Biochemist: The target is a DUF192 domain-containing protein from Halobacteria: MLFVHDRPGTHAYVMRDMAFPLDIVFVASNGTVTRIHHAELPPAGTRDSDLTRYRGTGKYVLEVPYGYTNETGISVGDTVDIDGYDG

The starting nanobody, numbered sequentially along its chain, is: QVQLVESGGGLVQAGGSLRLSCAASGFSISTALMHWYRQAPGKEREWVAAITSRDSLTHYADSVKGRFTISRDNAKNTVYLQMNSLKPEDTAVYYCNVIEPIGVFGYNSYWGQGTQVTVSA

This is the structural model for those sequences.
């Protein structure tokens, strides 16, 4: 899933009510990957206030299957083509 | 044609072990992200484990950590789930899932037909 923010900035994502883990990828306006989180499912019964905050700076945030960035070799500092996103 | 065939399920007593296999054809697992999922009767399908092709990085759901091990054998084009210390709550149909990258963030997702695991008290 692709999230596009109105402007570049620092954003935080949580794994609320997720059925499966994700790679959360922050991307700058120019297509540079700025942060990657390998976001695991929270323990059962975790309160919203206790959920891990996955923070990063960027204009775009991509949610892909857990391990996808490891599988493809996508790393912080790489330039990616957001227009090629087909998820 | 990508095909995934799960096998190795069956009936086992609590505390026992099973090893599931996911044999892939029409696709090489050496370049794929592989997951195991399970679905108990009347419940949503839940994620169990993942293994990457690069570095064979593994991850597990909390409910199975320390008991289940995902592994791969690229020569046999097969992914395994070794299930130890089985509990009745592990009873489910187990599915393997392949994620085949086709672009930077584009991918195909394929599923097997599943194998039944039943753990008796």
């Amino acid at each position: 899933m692709l999230f596009v923010h109105d402007r570049p900035g620092t954003h935080a994502y949580v794994m609320r009510d997720m059925a499966f883990p994700l790679d959360i990828v922050f991307v700058a306006s120019n297509g540079t990957v700025t942060r990657i989180h390998h976001a695991e499912l929270p323990p059962a019964g975790t309160r919203d206030s206790d959920l891990t905050r996955y923070r990063g700076t960027g204009k775009y945030v991509l949610e892909v299957p857990y391990g996808y960035t490891n599988e493809t070799g996508i790393s912080v500092g790489d330039t990616v083509d957001i227009d090629g996103y087909d998820g | 044609q990508v095909q995934l065939v799960e096998s190795g399920g069956g009936l086992v007593q609590a505390g026992g072990s099973l090893r599931l296999s996911c044999a892939a054809s029409g696709f090489s697992i050496s370049t794929a992200l592989m997951h195991w999922y399970r679905q108990a009767p009347g419940k949503e399908r839940e994620w169990v484990a993942a293994i990457t092709s690069r570095d064979s990085l593994t991850h597990y759901a909390d409910s199975v950590k320390g008991r289940f091990t995902i592994s791969r054998d690229n020569a046999k084009n097969t992914v395994y789930l070794q299930m130890n210390s089985l509990k009745p709550e592990d009873t489910a149909v187990y599915y393997c899932n392949v994620i085949e990258p086709i672009g930077v963030f584009g991918y195909n997702s394929y599923w097997g037909q599943g194998t039944q695991v039943t753990v008796s008290a």

Structural biologist: All the structures and binding effects here come from computation, not measurement.

Biochemist: Where does the A32K mutant stand relative to the starting design?

Structural biologist: Behind it in predicted binding. The binder's A32, in CDR1, only grazes target E71. Lysine might seem a natural partner for that glutamate, but the mutant cannot be placed reliably on the target, so there are no contacts to explain the loss. We keep the starting sequence as the working design.

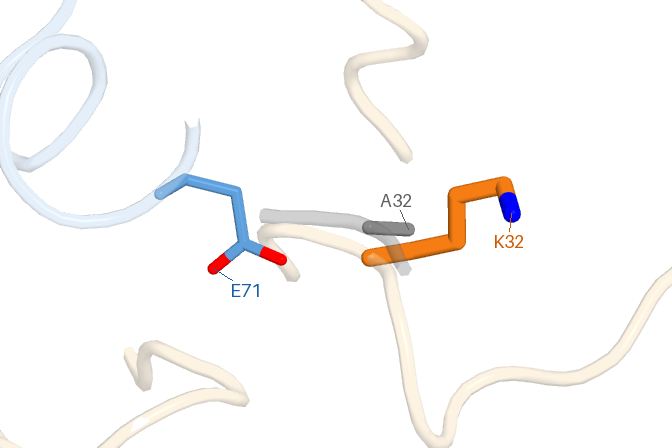
A32K beside target E71, with the old side chain in gray, the new one in orange and target residues in blue. Only one of the repeated predictions is pictured each time, with dashes for its possible hydrogen bonds; the text goes by what most predictions agree on, which may be fewer bonds.

Biochemist: Is S56G with G103R expected to keep, gain or lose binding?

Structural biologist: It is likely to keep it. Position 56 in CDR2 makes no lasting contact as either residue. In CDR3, R103 retains glycine's backbone hydrogen bond to target Y68, which needs no particular side chain, while the binder's F105 stops packing against Y68. Neither mutation is adopted.

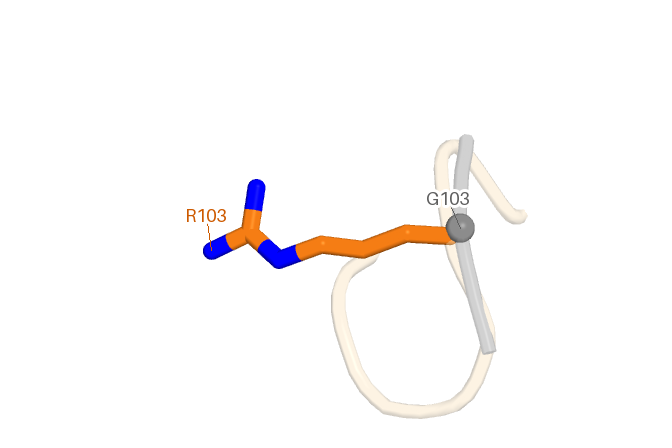
G103R, with no target residue near enough to be drawn.

Biochemist: Tell me what G106N does to affinity.

Structural biologist: It raises the predicted affinity. This CDR3 position hydrogen-bonds through its backbone to target Y68 before and after, and the binder's F105 loses its packing on Y68, so the contacts don't explain the gain. Asparagine does add a polar side chain near target D86, and may restrict a flexible loop. G106N joins the working design.

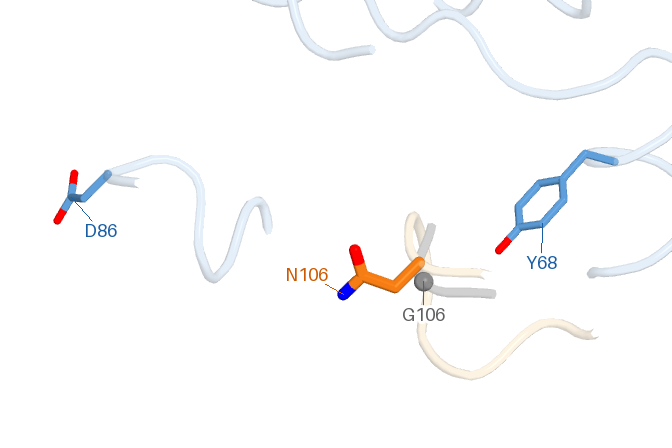
G106N with target Y68 and D86.

Biochemist: On that background, does G103R alone improve affinity?

Structural biologist: No, the computed affinity is steady. The binder's G103 had a backbone hydrogen bond to target Y68. Arginine instead lies against target G84 and hydrogen-bonds to its backbone. That looks like an even trade, and glycine stays.

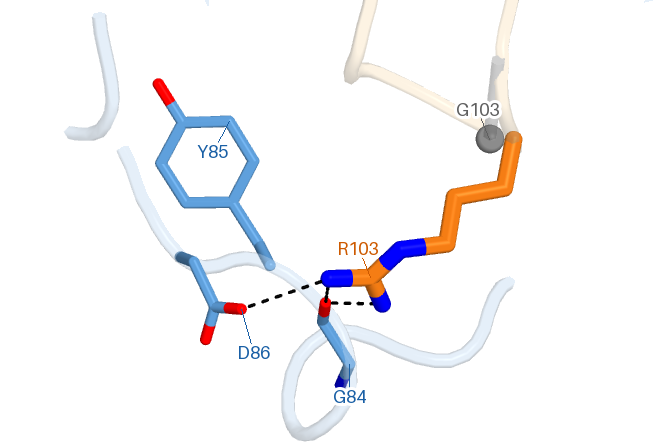
G103R with target G84, Y85 and D86.

Biochemist: How does L57I with H59L look for binding?

Structural biologist: Unremarkable, with predicted binding unchanged. Both sit in CDR2, where L57 rests on target N70 and H59 on target Y66. I57 has no persistent contact, and L59 only brushes target G67 and N70. Since the loss costs little here, this edge of the interface seems to have some slack. We take neither mutation.

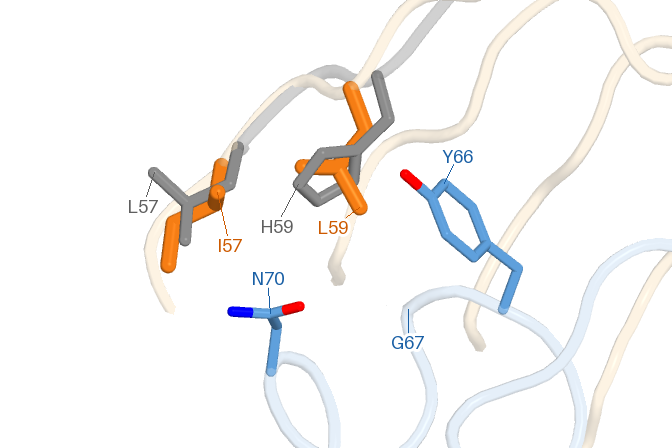
L57I and H59L with target Y66, G67 and N70.

Biochemist: Say what S53H with G103W does to the interaction.

Structural biologist: It is predicted to loosen it. The binder's S53, in CDR2, hydrogen-bonds to target E71 through both backbone and side chain, and G103 bonds to target Y68. With two bulky rings installed, no dependable binding mode emerges. Losing serine's small hydroxyl may matter, but I can't separate that from the tryptophan's effect. Both are dropped.

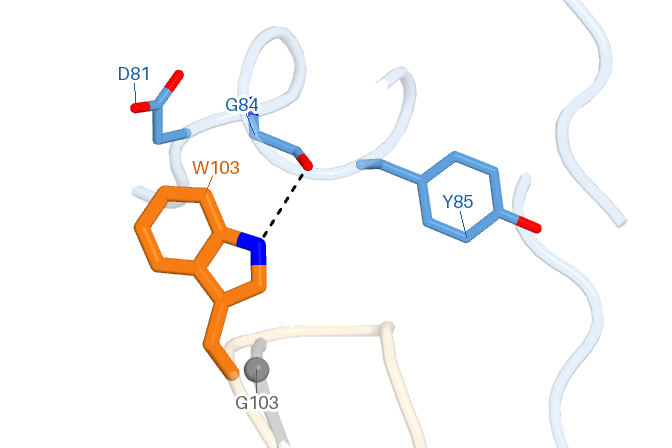
G103W with target D81, G84 and Y85.

Biochemist: Where does L57P with G103N stand against the working design?

Structural biologist: Level with it in predicted binding. P57 still packs against target N70, and N103 keeps the backbone bond to target Y68. Nearby, the binder's V104, F105 and N106 pick up target I74, D81 and D86 respectively. However, V104 loses its backbone bond to Y68, and framework W47 leaves target Y66. These shifts seem to cancel, and the working design stays.

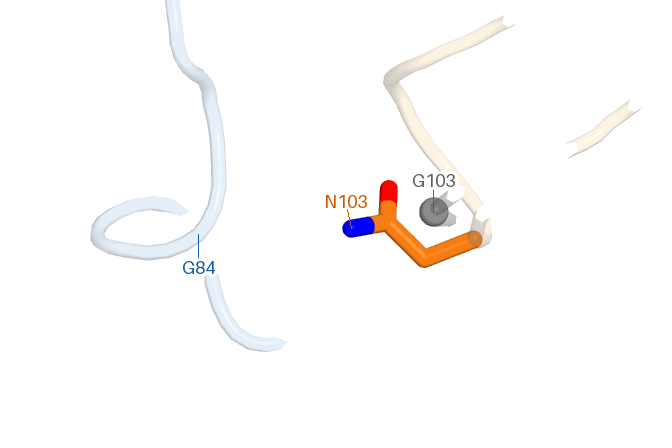
G103N with target G84.

Biochemist: Should T31R with V104M keep, gain or lose binding?

Structural biologist: It is likely to gain. Position 31 in CDR1 just skims target E71 either way. In CDR3, valine 104 packed against target V80, whereas methionine reaches I74, D78 and T79 as well, keeping the backbone bond to Y68. A longer, flexible nonpolar chain plausibly covers that surface better.

The binder's W47 also trades target Y66 for F20, its F105 gains target V64, and its D62 no longer sits close to the like-charged target E40. Methionine has the more visible role, but neither mutation is tested alone. Both are carried forward.

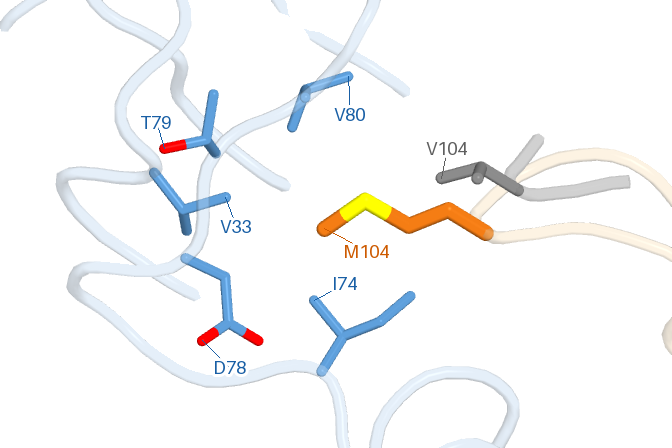
V104M with target V33, I74, D78, T79 and V80.

Biochemist: What does L33H with H59G do to affinity?

Structural biologist: It lowers the predicted affinity sharply. The binder's L33, in CDR1, nestles against target G67, Y68 and E71, while its H59 packs against and hydrogen-bonds to target Y66. The mutant's position on the target becomes uncertain. Histidine is a more polar, differently shaped substitute for leucine, and glycine removes the side chain at 59 altogether. Since leucine was tolerated at 59, I suspect position 33, though glycine could hurt too. We retain L33 and H59.

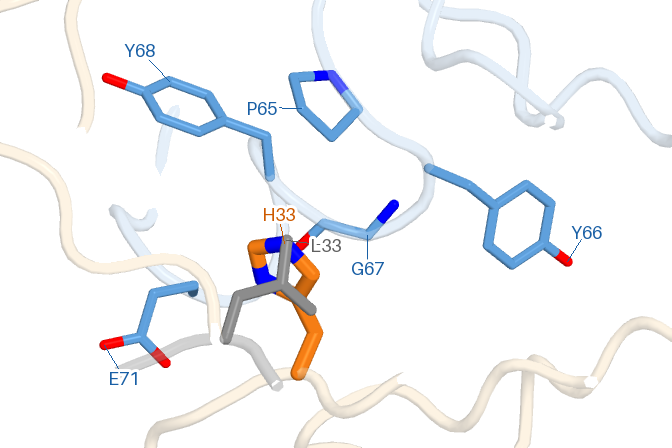
L33H with target P65, Y66, G67, Y68 and E71.

Biochemist: Does S53R with P101A improve affinity?

Structural biologist: No, predicted affinity drops. R53 keeps the backbone bond to target E71 and replaces serine's side-chain hydrogen bond with packing and a salt bridge. In CDR3, P101 touched target Y68 and T72, but alanine reaches only Y68. The binder's M104 also loses target D78. Proline may help hold the loop's shape, and an exposed salt bridge often gains little because both charges must shed water. Either mutation could be responsible, and neither is kept.

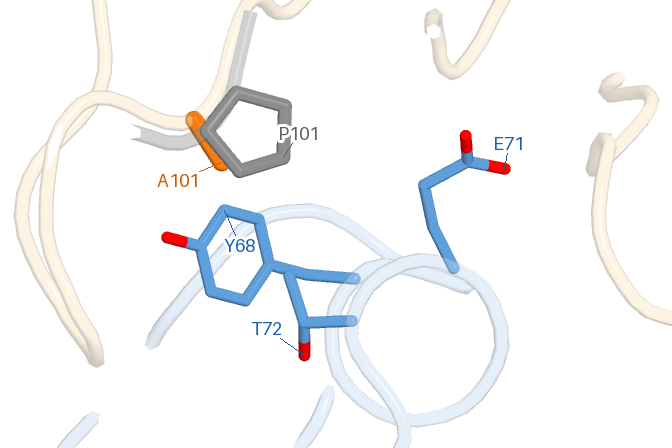
P101A with target Y68, E71 and T72.

Biochemist: How does A32K look when paired with G103Y?

Structural biologist: Promising: modelled binding improves. Tyrosine gives up the binder's backbone bond from 103 to target Y68, but packs against target D81 and hydrogen-bonds to it. A ring tipped with a hydroxyl suits an exposed carboxylate. The binder's M104 also shifts toward D81, leaving target I74, D78 and T79, and its D62 again approaches target E40.

K32 only glances off target E71, where alanine had by now formed a backbone bond. As A32K alone was unfavorable earlier, tyrosine is the likelier contributor, although the background has changed. Both enter the working design.

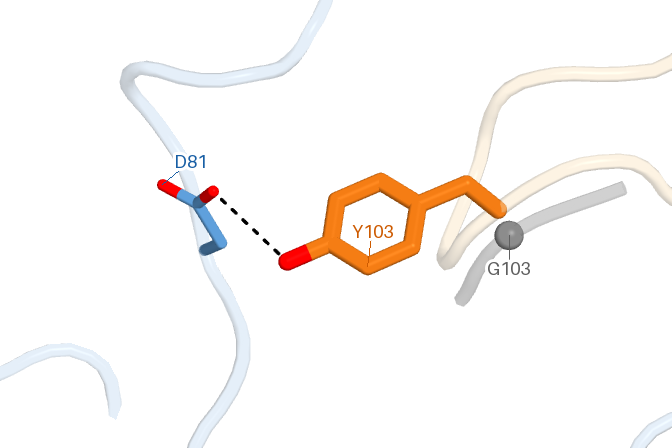
G103Y with target D81.

Biochemist: What does R54Y with F105L do to the interaction?

Structural biologist: It loosens it greatly in the prediction, leaving no trustworthy placement. The binder's R54, in CDR2, only skirts target N70 through G73. Its F105, in CDR3, fills a hydrophobic pocket lined by target V25, L62, V64, I74, V80 and Y85. Leucine is nonpolar too, but smaller and not flat, so it probably underfills the pocket. That is an inference, since R54Y comes with it. The working design stands.

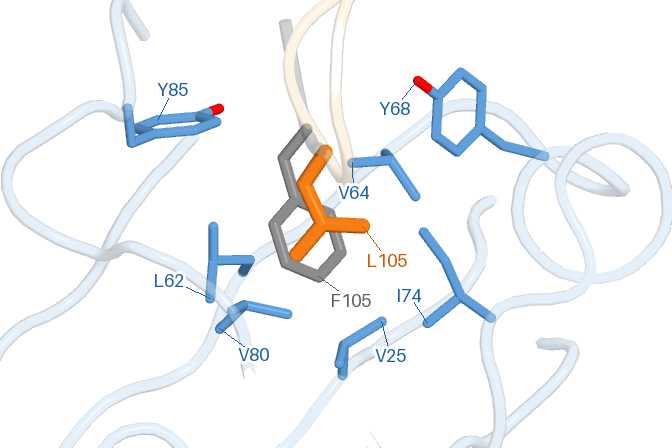
F105L with target V25, L62, V64, Y68, I74, V80 and Y85.

Biochemist: Where does M34V with D55E stand?

Structural biologist: Ahead of the working design in predicted binding. Neither position 34 in CDR1 nor 55 in CDR2 holds a contact with the target, before or after. The only new contact is the neighboring binder residue H35 packing against target P65. Position 34 usually points into a nanobody's core, so valine might adjust the loop, but the contacts leave the cause open. Both mutations are kept.

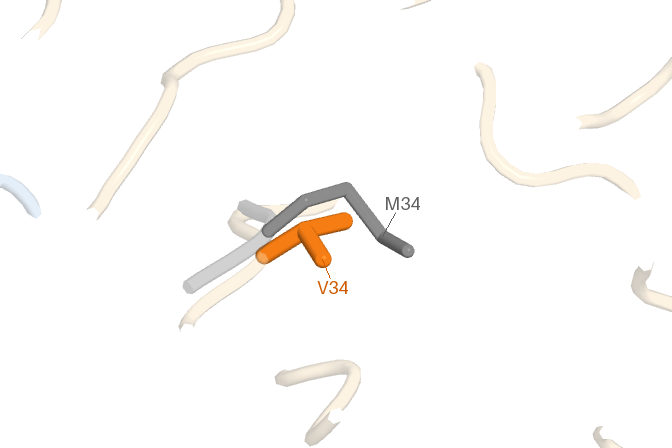
M34V, with no target residue within drawing range.

Biochemist: Is H59V with P101I expected to keep, gain or lose binding?

Structural biologist: It is likely to lose a great deal. The binder's H59 lay against target Y66, and its P101 against target Y68 and T72. With valine and isoleucine, the predicted arrangement is too uncertain to read. Both mutants that replace P101 fare worse, which fits a need for its compact, rigid ring, but each carries another mutation. This pair is set aside.

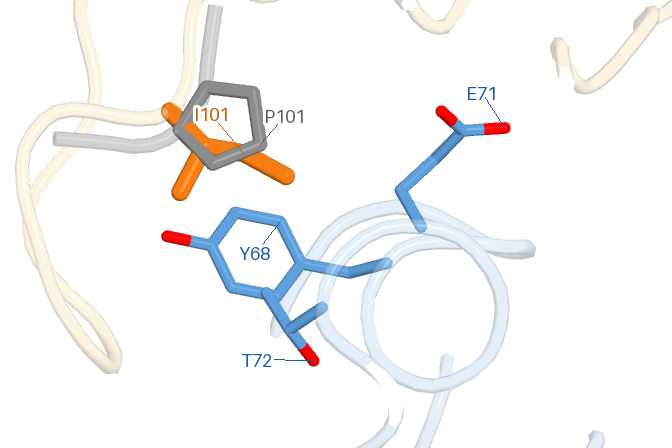
P101I with target Y68, E71 and T72.

Biochemist: Tell me what L57R with N106S does to affinity.

Structural biologist: It lowers the computed affinity. R57 packs against target N70 just as leucine did. In the working design, the binder's N106 now hydrogen-bonds to the backbone of target G84 and D86 and packs against D86. Serine preserves only the backbone bond to target Y68, probably because it is too short to span that gap. This agrees with asparagine's earlier advantage over glycine. L57 and N106 stay.

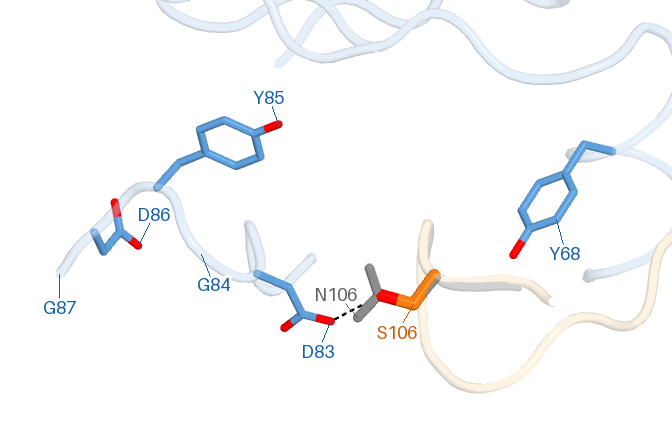
N106S with target Y68 and the stretch from D83 to G87.

Biochemist: Does L57K with Y103N improve affinity?

Structural biologist: No, predicted affinity drops steeply. K57 has only a light touch on target N70. N103 recovers the backbone bond to target Y68 but loses tyrosine's packing and hydrogen bond with target D81. The binder's M104 loses its Y68 bond and moves from D81 to target I74, while its F105 leaves target V25 and gains D81 and I82. Asparagine at 103 was roughly equivalent to glycine earlier, so the loss may reflect tyrosine's absence and the resulting loop shift, though lysine could contribute. Neither is adopted.

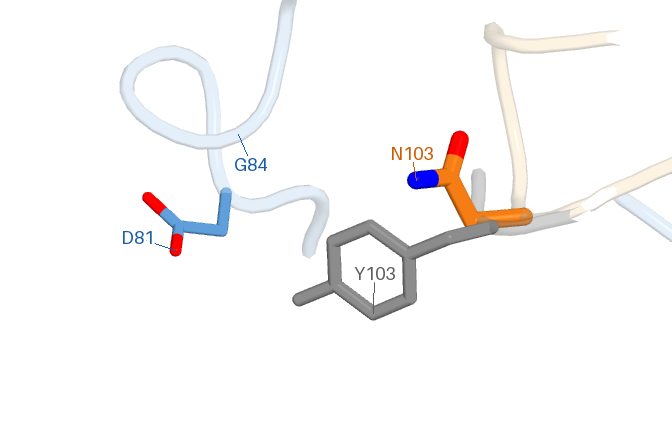
Y103N with target D81 and G84.

Biochemist: Which design comes out best overall?

Structural biologist: The one carrying T31R, A32K, M34V, D55E, G103Y, V104M and G106N. Its predicted binding is far better than the start's, and its interface is modelled with confidence.

Its sequence is: QVQLVESGGGLVQAGGSLRLSCAASGFSISRKLVHWYRQAPGKEREWVAAITSRESLTHYADSVKGRFTISRDNAKNTVYLQMNSLKPEDTAVYYCNVIEPIYMFNYNSYWGQGTQVTVSA

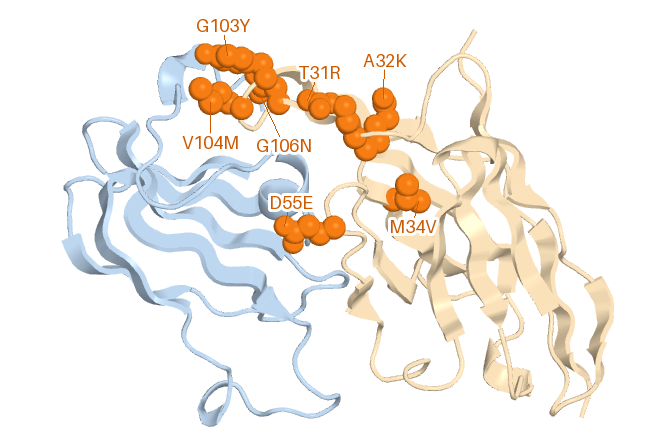
The final complex, with the target in pale blue, the binder in pale orange and side chains that differ from the start as orange spheres.

Biochemist: What does this target want from a binder?

Structural biologist: The predictions favor a CDR3 that puts an aromatic ring, F105, into the target's hydrophobic pocket and surrounds target Y68. The binder's I99, P101 and Y107 pack against that tyrosine, while the backbones of M104 and N106 hydrogen-bond to it. They also favor tyrosine at 103 for target D81, a flexible nonpolar chain at 104 for target V80, and an amide at 106 that reaches the backbone of target G84 and D86.

Outside CDR3, the favored design has nonpolar L33 against target G67 and Y68, H35 and H59 at target Y66, and framework Y37 and W47 against target F20. Target E71 is held by backbone bonds from binder residues 32, 53 and 54, with small serine retained at 53. Position 57 tolerates some variation.

The predictions argue against shrinking F105, Y103 or N106, replacing P101, making L33 polar or enlarging S53, though each warning rests on paired mutations. They also give little support to adding a positive charge merely because a target acid is nearby.